# Mutating a nanobody against the ribonuclease P protein component

The target is the ribonuclease P protein component from Gammaproteobacteria.

Target sequence: MSQGKTWPADADQCSEPITASARPQGFPRRLRLLSREDFQRVFDDTRCKSVDENLLVLATPNGRDYPRLGLAISKRNVKTAVGRNRVKRLVRESFRRHRQQLAGLDIVVLSRHATHDSSNPGLLHSLNRHWRRLVKRCANSSSS

Starting nanobody, numbered sequentially along its chain: EVQLVESGGGLVQAGGSLRLSCVASGITEELYVQAWYRQPPGNERDWVATIANELPMYADSVKGRFTVSRDNAKNTLYLQMNSLEPEDTATYYCWDLLYKIWGQGTLVTVSS

Structure prediction before any mutation:
Amino acid sequence: MSQGKTWPADADQCSEPITASARPQGFPRRLRLLSREDFQRVFDDTRCKSVDENLLVLATPNGRDYPRLGLAISKRNVKTAVGRNRVKRLVRESFRRHRQQLAGLDIVVLSRHATHDSSNPGLLHSLNRHWRRLVKRCANSSSS
Amino acid sequence: EVQLVESGGGLVQAGGSLRLSCVASGITEELYVQAWYRQPPGNERDWVATIANELPMYADSVKGRFTVSRDNAKNTLYLQMNSLEPEDTATYYCWDLLYKIWGQGTLVTVSS
């Protein structure tokens, strides 16, 4: 069994900073869908969705008291890296602002055909509508 | 009407390879999230692989052996299956999340 590890001559980069999550408006790891399995759980058990020309937004209850977010912003829909980064930033910003409303949901946001041409205010307005729809539709699905 | 049609199944020896195809027809929008599932004889349907836009995902049992991909020009989802094992024997179904439809399935039999 080969591990392929290389030992550094002076190992001095082992310690973690005291806290990386001290920024209250940040996007910490616990609010992110980190693994492909996390994404698949949302796809496998989508309880609610919201669709417009800009975004497809999927969600399922996660059993937690906080929400989590994953992004799939395609090169097909948003052709430039700058554009994809803009969209990711706006989605993360809007998500962060709505954390309390979205608590208990694992959410995946996918780009659609109109995402590339959306303005910042237009996309943020679209996201606000998506969040409201998700909360309403997820509540209806779970109360059945 | 949207339809998904799988093909490429068959009988193969352990260690062999197959490529499955799933052609989507009648679609009115782009395809976003599609997946492969499989149902072994007498068992529940199991997730195999998903592609969300360009992001692939795999069940642990197939990682490194299977590859999911999509040709958007042909509206075709693929599953390349390598190093097949008898435990991979199943009917393989493709699925689309937005349309919430399944294909009819294609049978894969892996002999030891």

All structures and binding outcomes here are computed predictions, not measurements.

## 1. L55Q

Q: The starting nanobody is the first incumbent, or best design so far. Its CDR2 residue L55 rests against target R36 and F39. Can L55Q be regarded as beneficial for predicted binding?

A: No, it is highly detrimental. Q55 lies against target A72 instead, and binder E54 and N72 lose contacts. A polar amide probably replaces leucine poorly beside the target's aromatic ring.

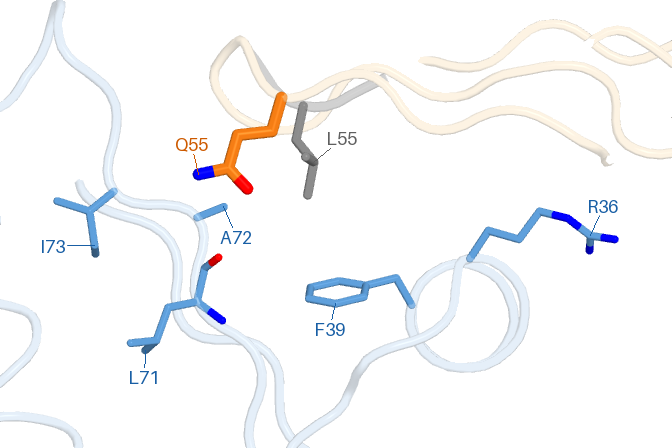
L55Q near target R36, F39 and A72, with the old side chain gray, the new one orange and target residues blue. Only one of the repeated predictions is pictured each time, with dashes for its possible hydrogen bonds; the description keeps to bonds found in a majority of the models.

## 2. Y32E

Q: In CDR1, Y32 touches target L56 and R112, hydrogen-bonding to the latter. How does predicted binding shift, if at all, with Y32E?

A: It shifts upward, and this mutant becomes the incumbent. E32 keeps both neighbors and forms a salt bridge with the arginine. The added charge pairing likely explains the gain.

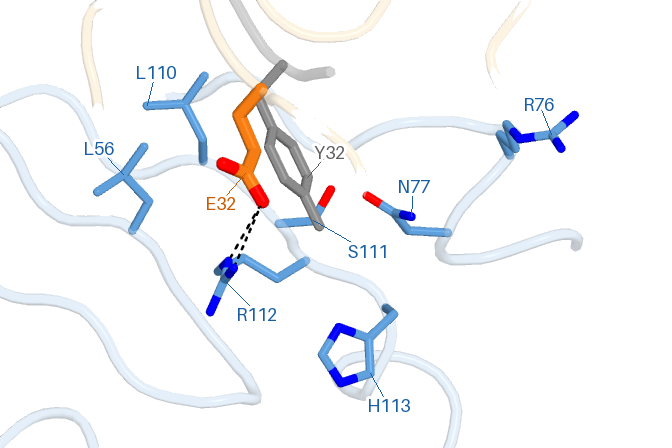
Y32E with target L56, R76 and R112.

## 3. K100M

Q: K100 in CDR3 only grazes target T46. Is the K100M mutant predicted to bind more strongly than the incumbent?

A: No, more weakly. M100 brushes target K49, while binder E30 gains contact with target R76 and binder L97 adds a backbone hydrogen bond to target K49. These contacts do not explain the decline.

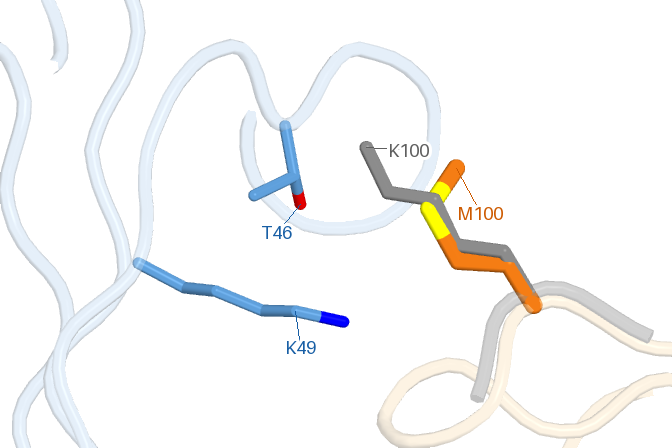
K100M with target T46 and K49.

## 4. E30D/L98E

Q: E30 in CDR1 forms a salt bridge with target R76, and the backbone of L98 in CDR3 hydrogen-bonds to target K49. Is modelled binding worse or better with E30D/L98E?

A: Far worse. E98 forms a salt bridge with the lysine, but the backbone bond disappears and D30 has no lasting partner. Aspartate may be too short to reach the arginine, though either mutation could be responsible.

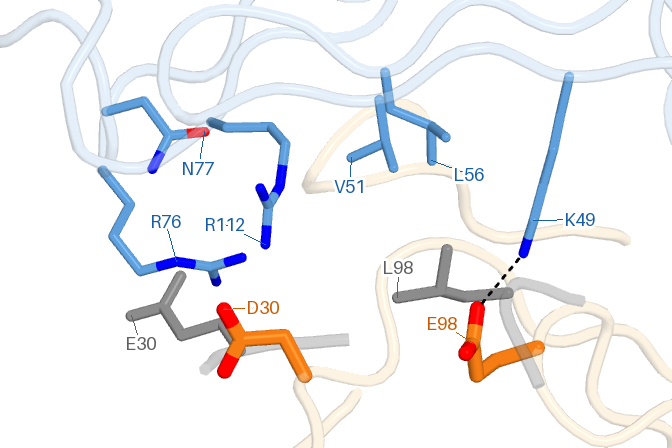
E30D/L98E with target K49, V51 and R76.

## 5. L55M

Q: The incumbent's L55 leans on target F39. Is L55M expected to benefit engagement of the target?

A: Yes, it is beneficial, and the mutation is carried forward. M55 contacts both target R36 and F39. Its longer, flexible side chain may fit this patch better while staying nonpolar, unlike glutamine.

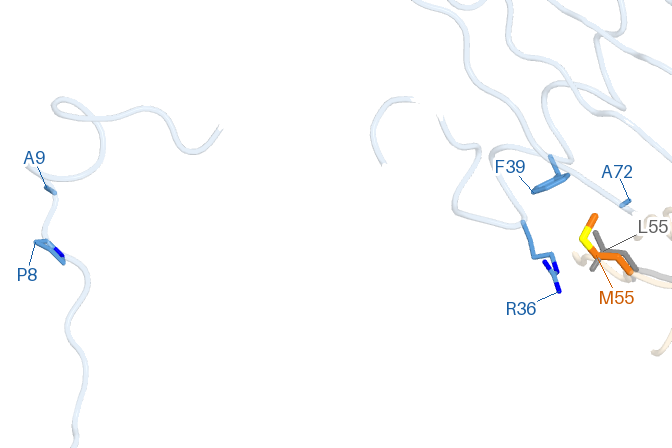
L55M with target R36, F39 and A72.

## 6. T50N

Q: T50 in CDR2 hydrogen-bonds to target Q40 and sits against target F43. Which way, if any, does T50N move predicted binding?

A: Sharply downward. N50 makes only faint contact with either residue. Asparagine is also polar, but its shape apparently cannot reproduce the placement of threonine's hydroxyl and methyl groups.

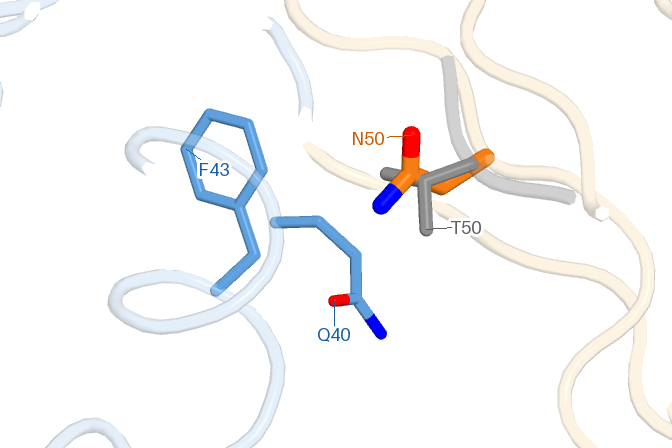
T50N with target Q40 and F43.

## 7. T50V/L98F

Q: Binder T50 engages target Q40 and F43, while binder L98 bonds through its backbone to target K49. Is T50V/L98F a stronger predicted binder than the incumbent?

A: No, much weaker. F98 keeps its backbone bond and reaches target V51. V50 still touches target F43, but both it and binder W47 lack the earlier hydrogen bonds to target Q40. The missing hydroxyl is a plausible cause, although this mutant alone cannot establish that.

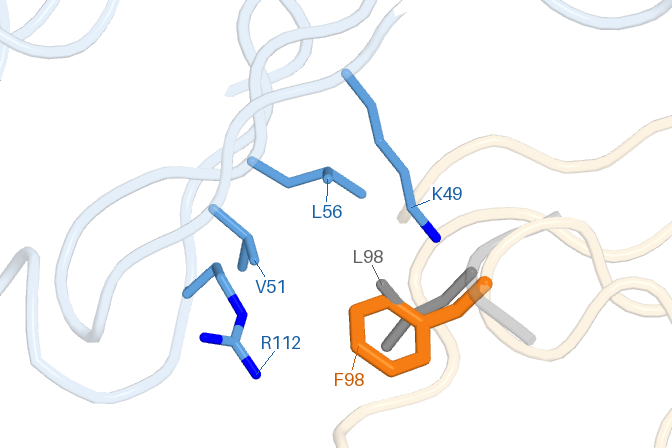
The L98F mutation of this pair, with target K49, V51 and L56.

## 8. L98F

Q: Binder L98 offers target K49 a backbone hydrogen bond. Is computed binding worse or better with L98F alone?

A: Neither; it is about the same, and the incumbent stays. F98 retains the bond and lies against target K49, V51 and L56 without evident benefit. This points to T50V as the main liability in the previous mutant.

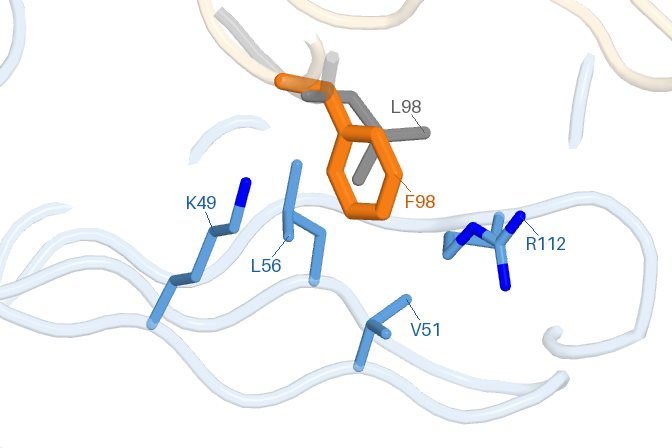
L98F with target K49, V51 and L56.

## 9. L98W

Q: At the same binder position, whose backbone bonds to target K49, can L98W be regarded as beneficial for predicted binding?

A: No, it is highly detrimental. W98 has the same partners as phenylalanine did, and binder M57 loses contact with target Q40. The larger ring may be hard to accommodate, but the contacts leave the size of the drop unexplained.

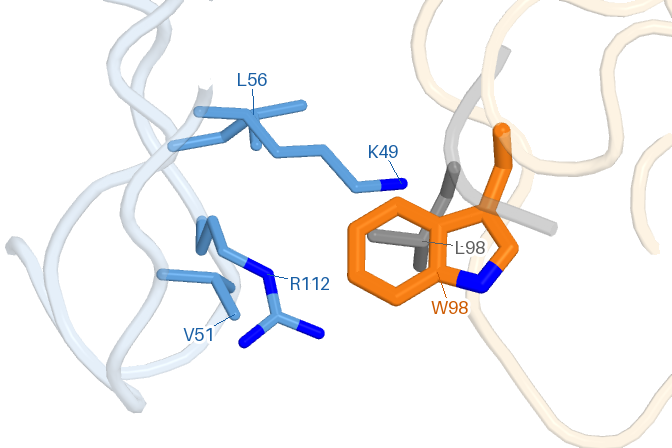
L98W with target K49, V51 and L56.

## 10. E30F/L98A

Q: Binder E30 lies along target R76 in a salt bridge, and binder L98 hydrogen-bonds to target K49. How does modelled binding shift, if at all, with E30F/L98A?

A: It falls steeply. F30 finds no consistent partner, and A98 scarcely reaches the lysine. Both losses may matter: as with E30D/L98E, the salt bridge and backbone bond vanish together.

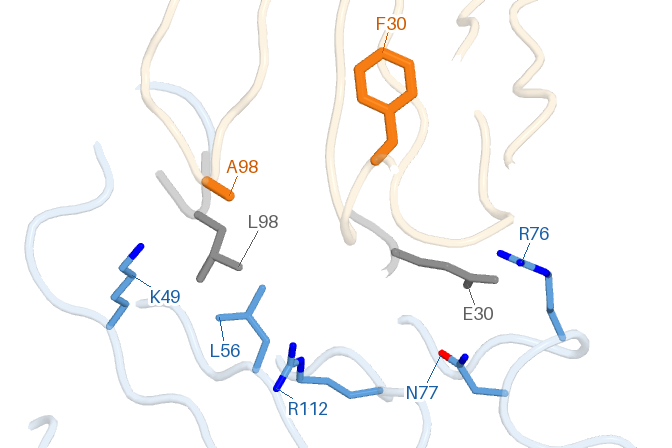
E30F/L98A with target K49, L56 and R76.

## 11. M55D

Q: Binder M55 nestles against target R36 and F39. Is M55D predicted to bind more strongly than the incumbent?

A: No, more weakly. D55 only skims target A72 and forms no salt bridge with the arginine. Together with glutamine's result, this suggests that the site rewards nonpolar contact despite the nearby positive charge.

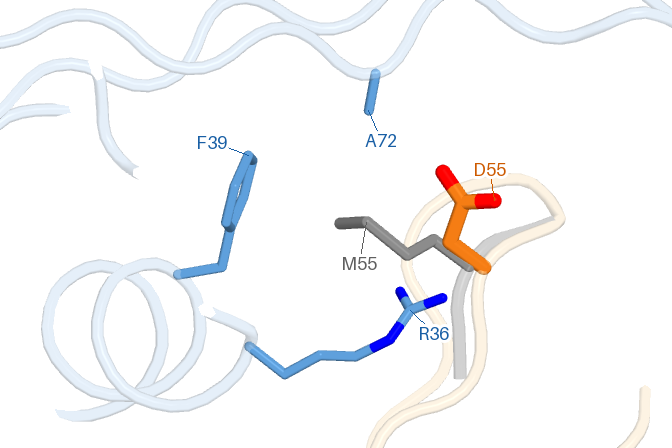
M55D with target R36, F39 and A72.

## 12. E32D/T50Y

Q: Binder E32 touches target L56 and pairs with target R112, while binder T50 meets target Q40 and F43. Is predicted binding worse or better with E32D/T50Y?

A: Far worse. D32 keeps the salt bridge and leucine contact but no longer lies along the arginine. Y50 touches target Q40, F43 and D44, hydrogen-bonding to the aspartate instead of the glutamine. Losing that original bond may again be costly, though the two mutations' effects cannot be separated.

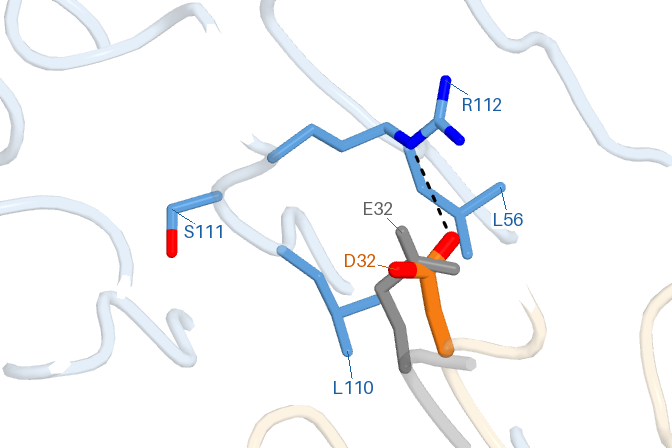
The E32D mutation of this pair, with target L56 and R112.

## 13. E32M

Q: Binder E32 combines contact with target L56 and a salt bridge to target R112. Is E32M expected to benefit engagement?

A: No, it is detrimental. M32 touches target L56, L110 and R112 but cannot form the bridge, and binder V33 loses contact with target L110. Glutamate outperforms both tyrosine and methionine, so its charge probably matters.

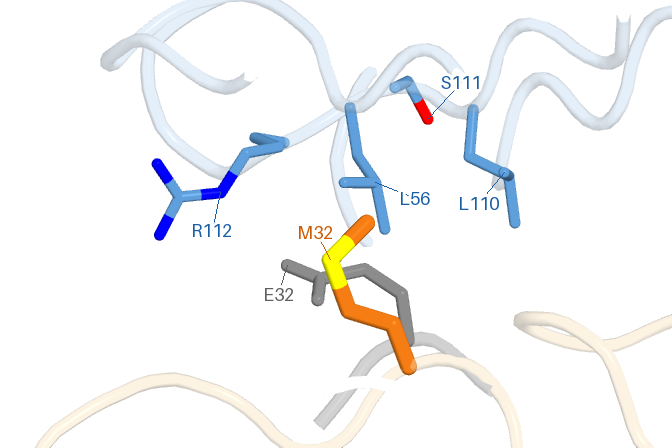
E32M with target L56, L110 and R112.

## 14. E29N/P56Y

Q: E29 in CDR1 forms a salt bridge with target R112 and a hydrogen bond with target H113. The backbone of P56 in CDR2 bonds to target R36. How does predicted binding shift, if at all, with E29N/P56Y?

A: It shifts upward, making this mutant the incumbent. N29 gives up the bridge but holds the histidine, and Y56 preserves the backbone bond. Elsewhere, binder L97 gains a backbone bond to target K49 and binder D60 no longer sits near target E37, though binder W47 and E54 lose hydrogen bonds. Reduced charge repulsion may help, but neither mutation can be credited alone.

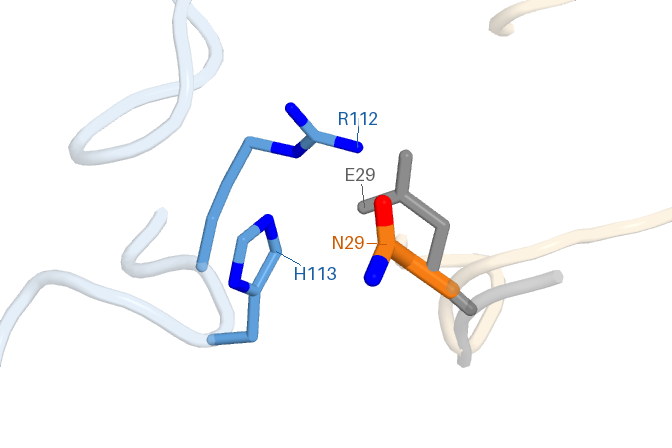
The E29N mutation of this pair, with target R112 and H113.

## 15. N29T

Q: Binder N29 rests on target H113 and hydrogen-bonds to it. Is N29T a stronger predicted binder than the incumbent?

A: No, roughly equivalent, so N29 stays. T29 still touches the histidine but hydrogen-bonds to target R112. One polar contact seems to substitute for the other.

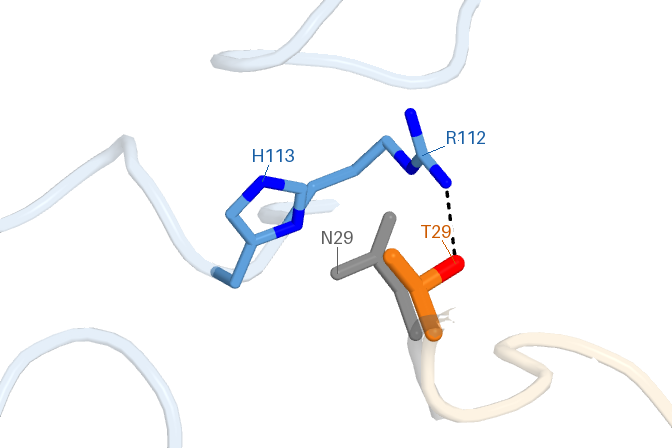
N29T with target R112 and H113.

## 16. W95F

Q: W95 in CDR3 makes only glancing contact with target F43. Is computed binding worse or better with W95F?

A: Neither; it is essentially unchanged, and W95 is retained. F95 has no persistent target contact, while binder L97 picks up target T46. Position 95 probably contributes little directly.

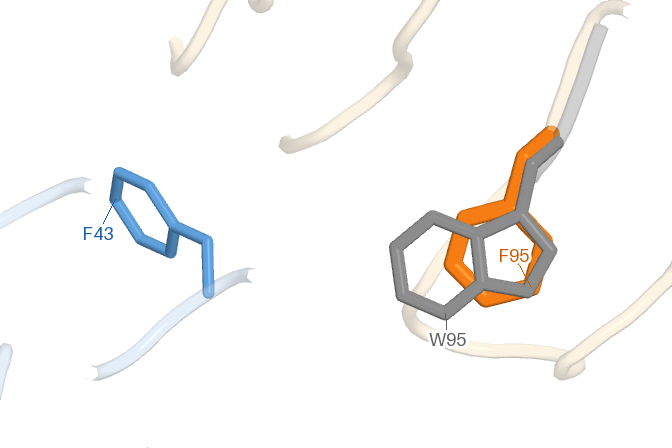
W95F with target F43.

## 17. N53G/Y56I

Q: N53 in CDR2 hydrogen-bonds to target A72 and S111 and touches target S74. Binder Y56 bonds through its backbone to target R36. Can N53G/Y56I be regarded as beneficial for predicted binding?

A: No, it is highly detrimental. G53 and I56 lose those bonds, and binder E32 leaves target L56 and R112 for target R76 and N77. Removing the asparagine's amide may unseat the loop, although Y56I could also contribute.

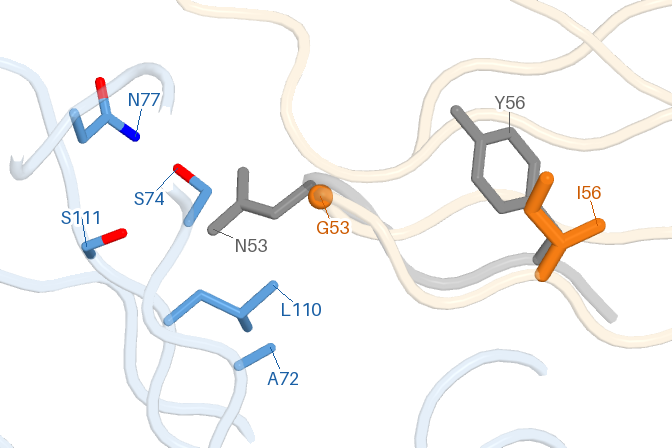
N53G/Y56I with target A72, S74 and S111.

## What the predictions favor

The best design overall is E29N/Y32E/L55M/P56Y. It is predicted to bind far better than the starting nanobody, with a confidently modelled interface.

Final sequence: EVQLVESGGGLVQAGGSLRLSCVASGITNELEVQAWYRQPPGNERDWVATIANEMYMYADSVKGRFTVSRDNAKNTLYLQMNSLEPEDTATYYCWDLLYKIWGQGTLVTVSS

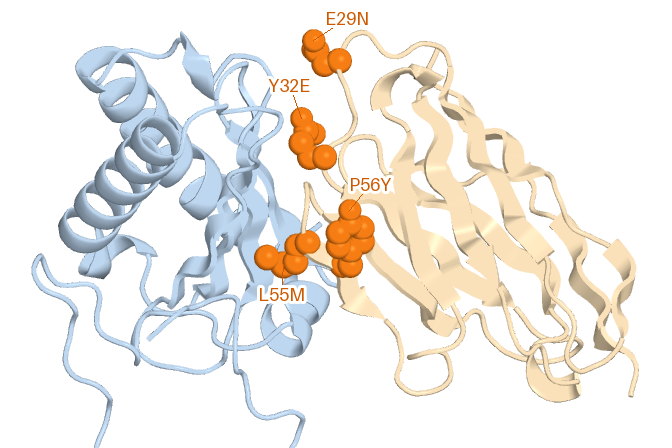
The final complex, with the target pale blue, the binder pale orange and the side chains that differ from the start as orange spheres.

In CDR1, the predictions favor glutamate at 32, paired with target R112. Binder E30 pairs with target R76 and seems worth keeping, though it is replaced only in double mutants. Position 29 accepts either asparagine or threonine beside target H113.

In CDR2, they favor threonine at 50, bonded to target Q40, and a flexible nonpolar side chain at 55, where methionine fares best against target R36 and F39. Binder N53 and the backbone of position 56 supply hydrogen bonds whose separate value is untested.

Binder V33, A52, M57 and L97 cover target F43 with nonpolar side chains, but none is varied here. In CDR3, leucine or phenylalanine suits position 98, whose backbone bonds to target K49.

On the binder, the predictions argue against glutamine or aspartate at 55, asparagine and probably valine at 50, tryptophan at 98, and methionine at 32 or 100. They favor matching each patch's charge and shape over simply adding contacts.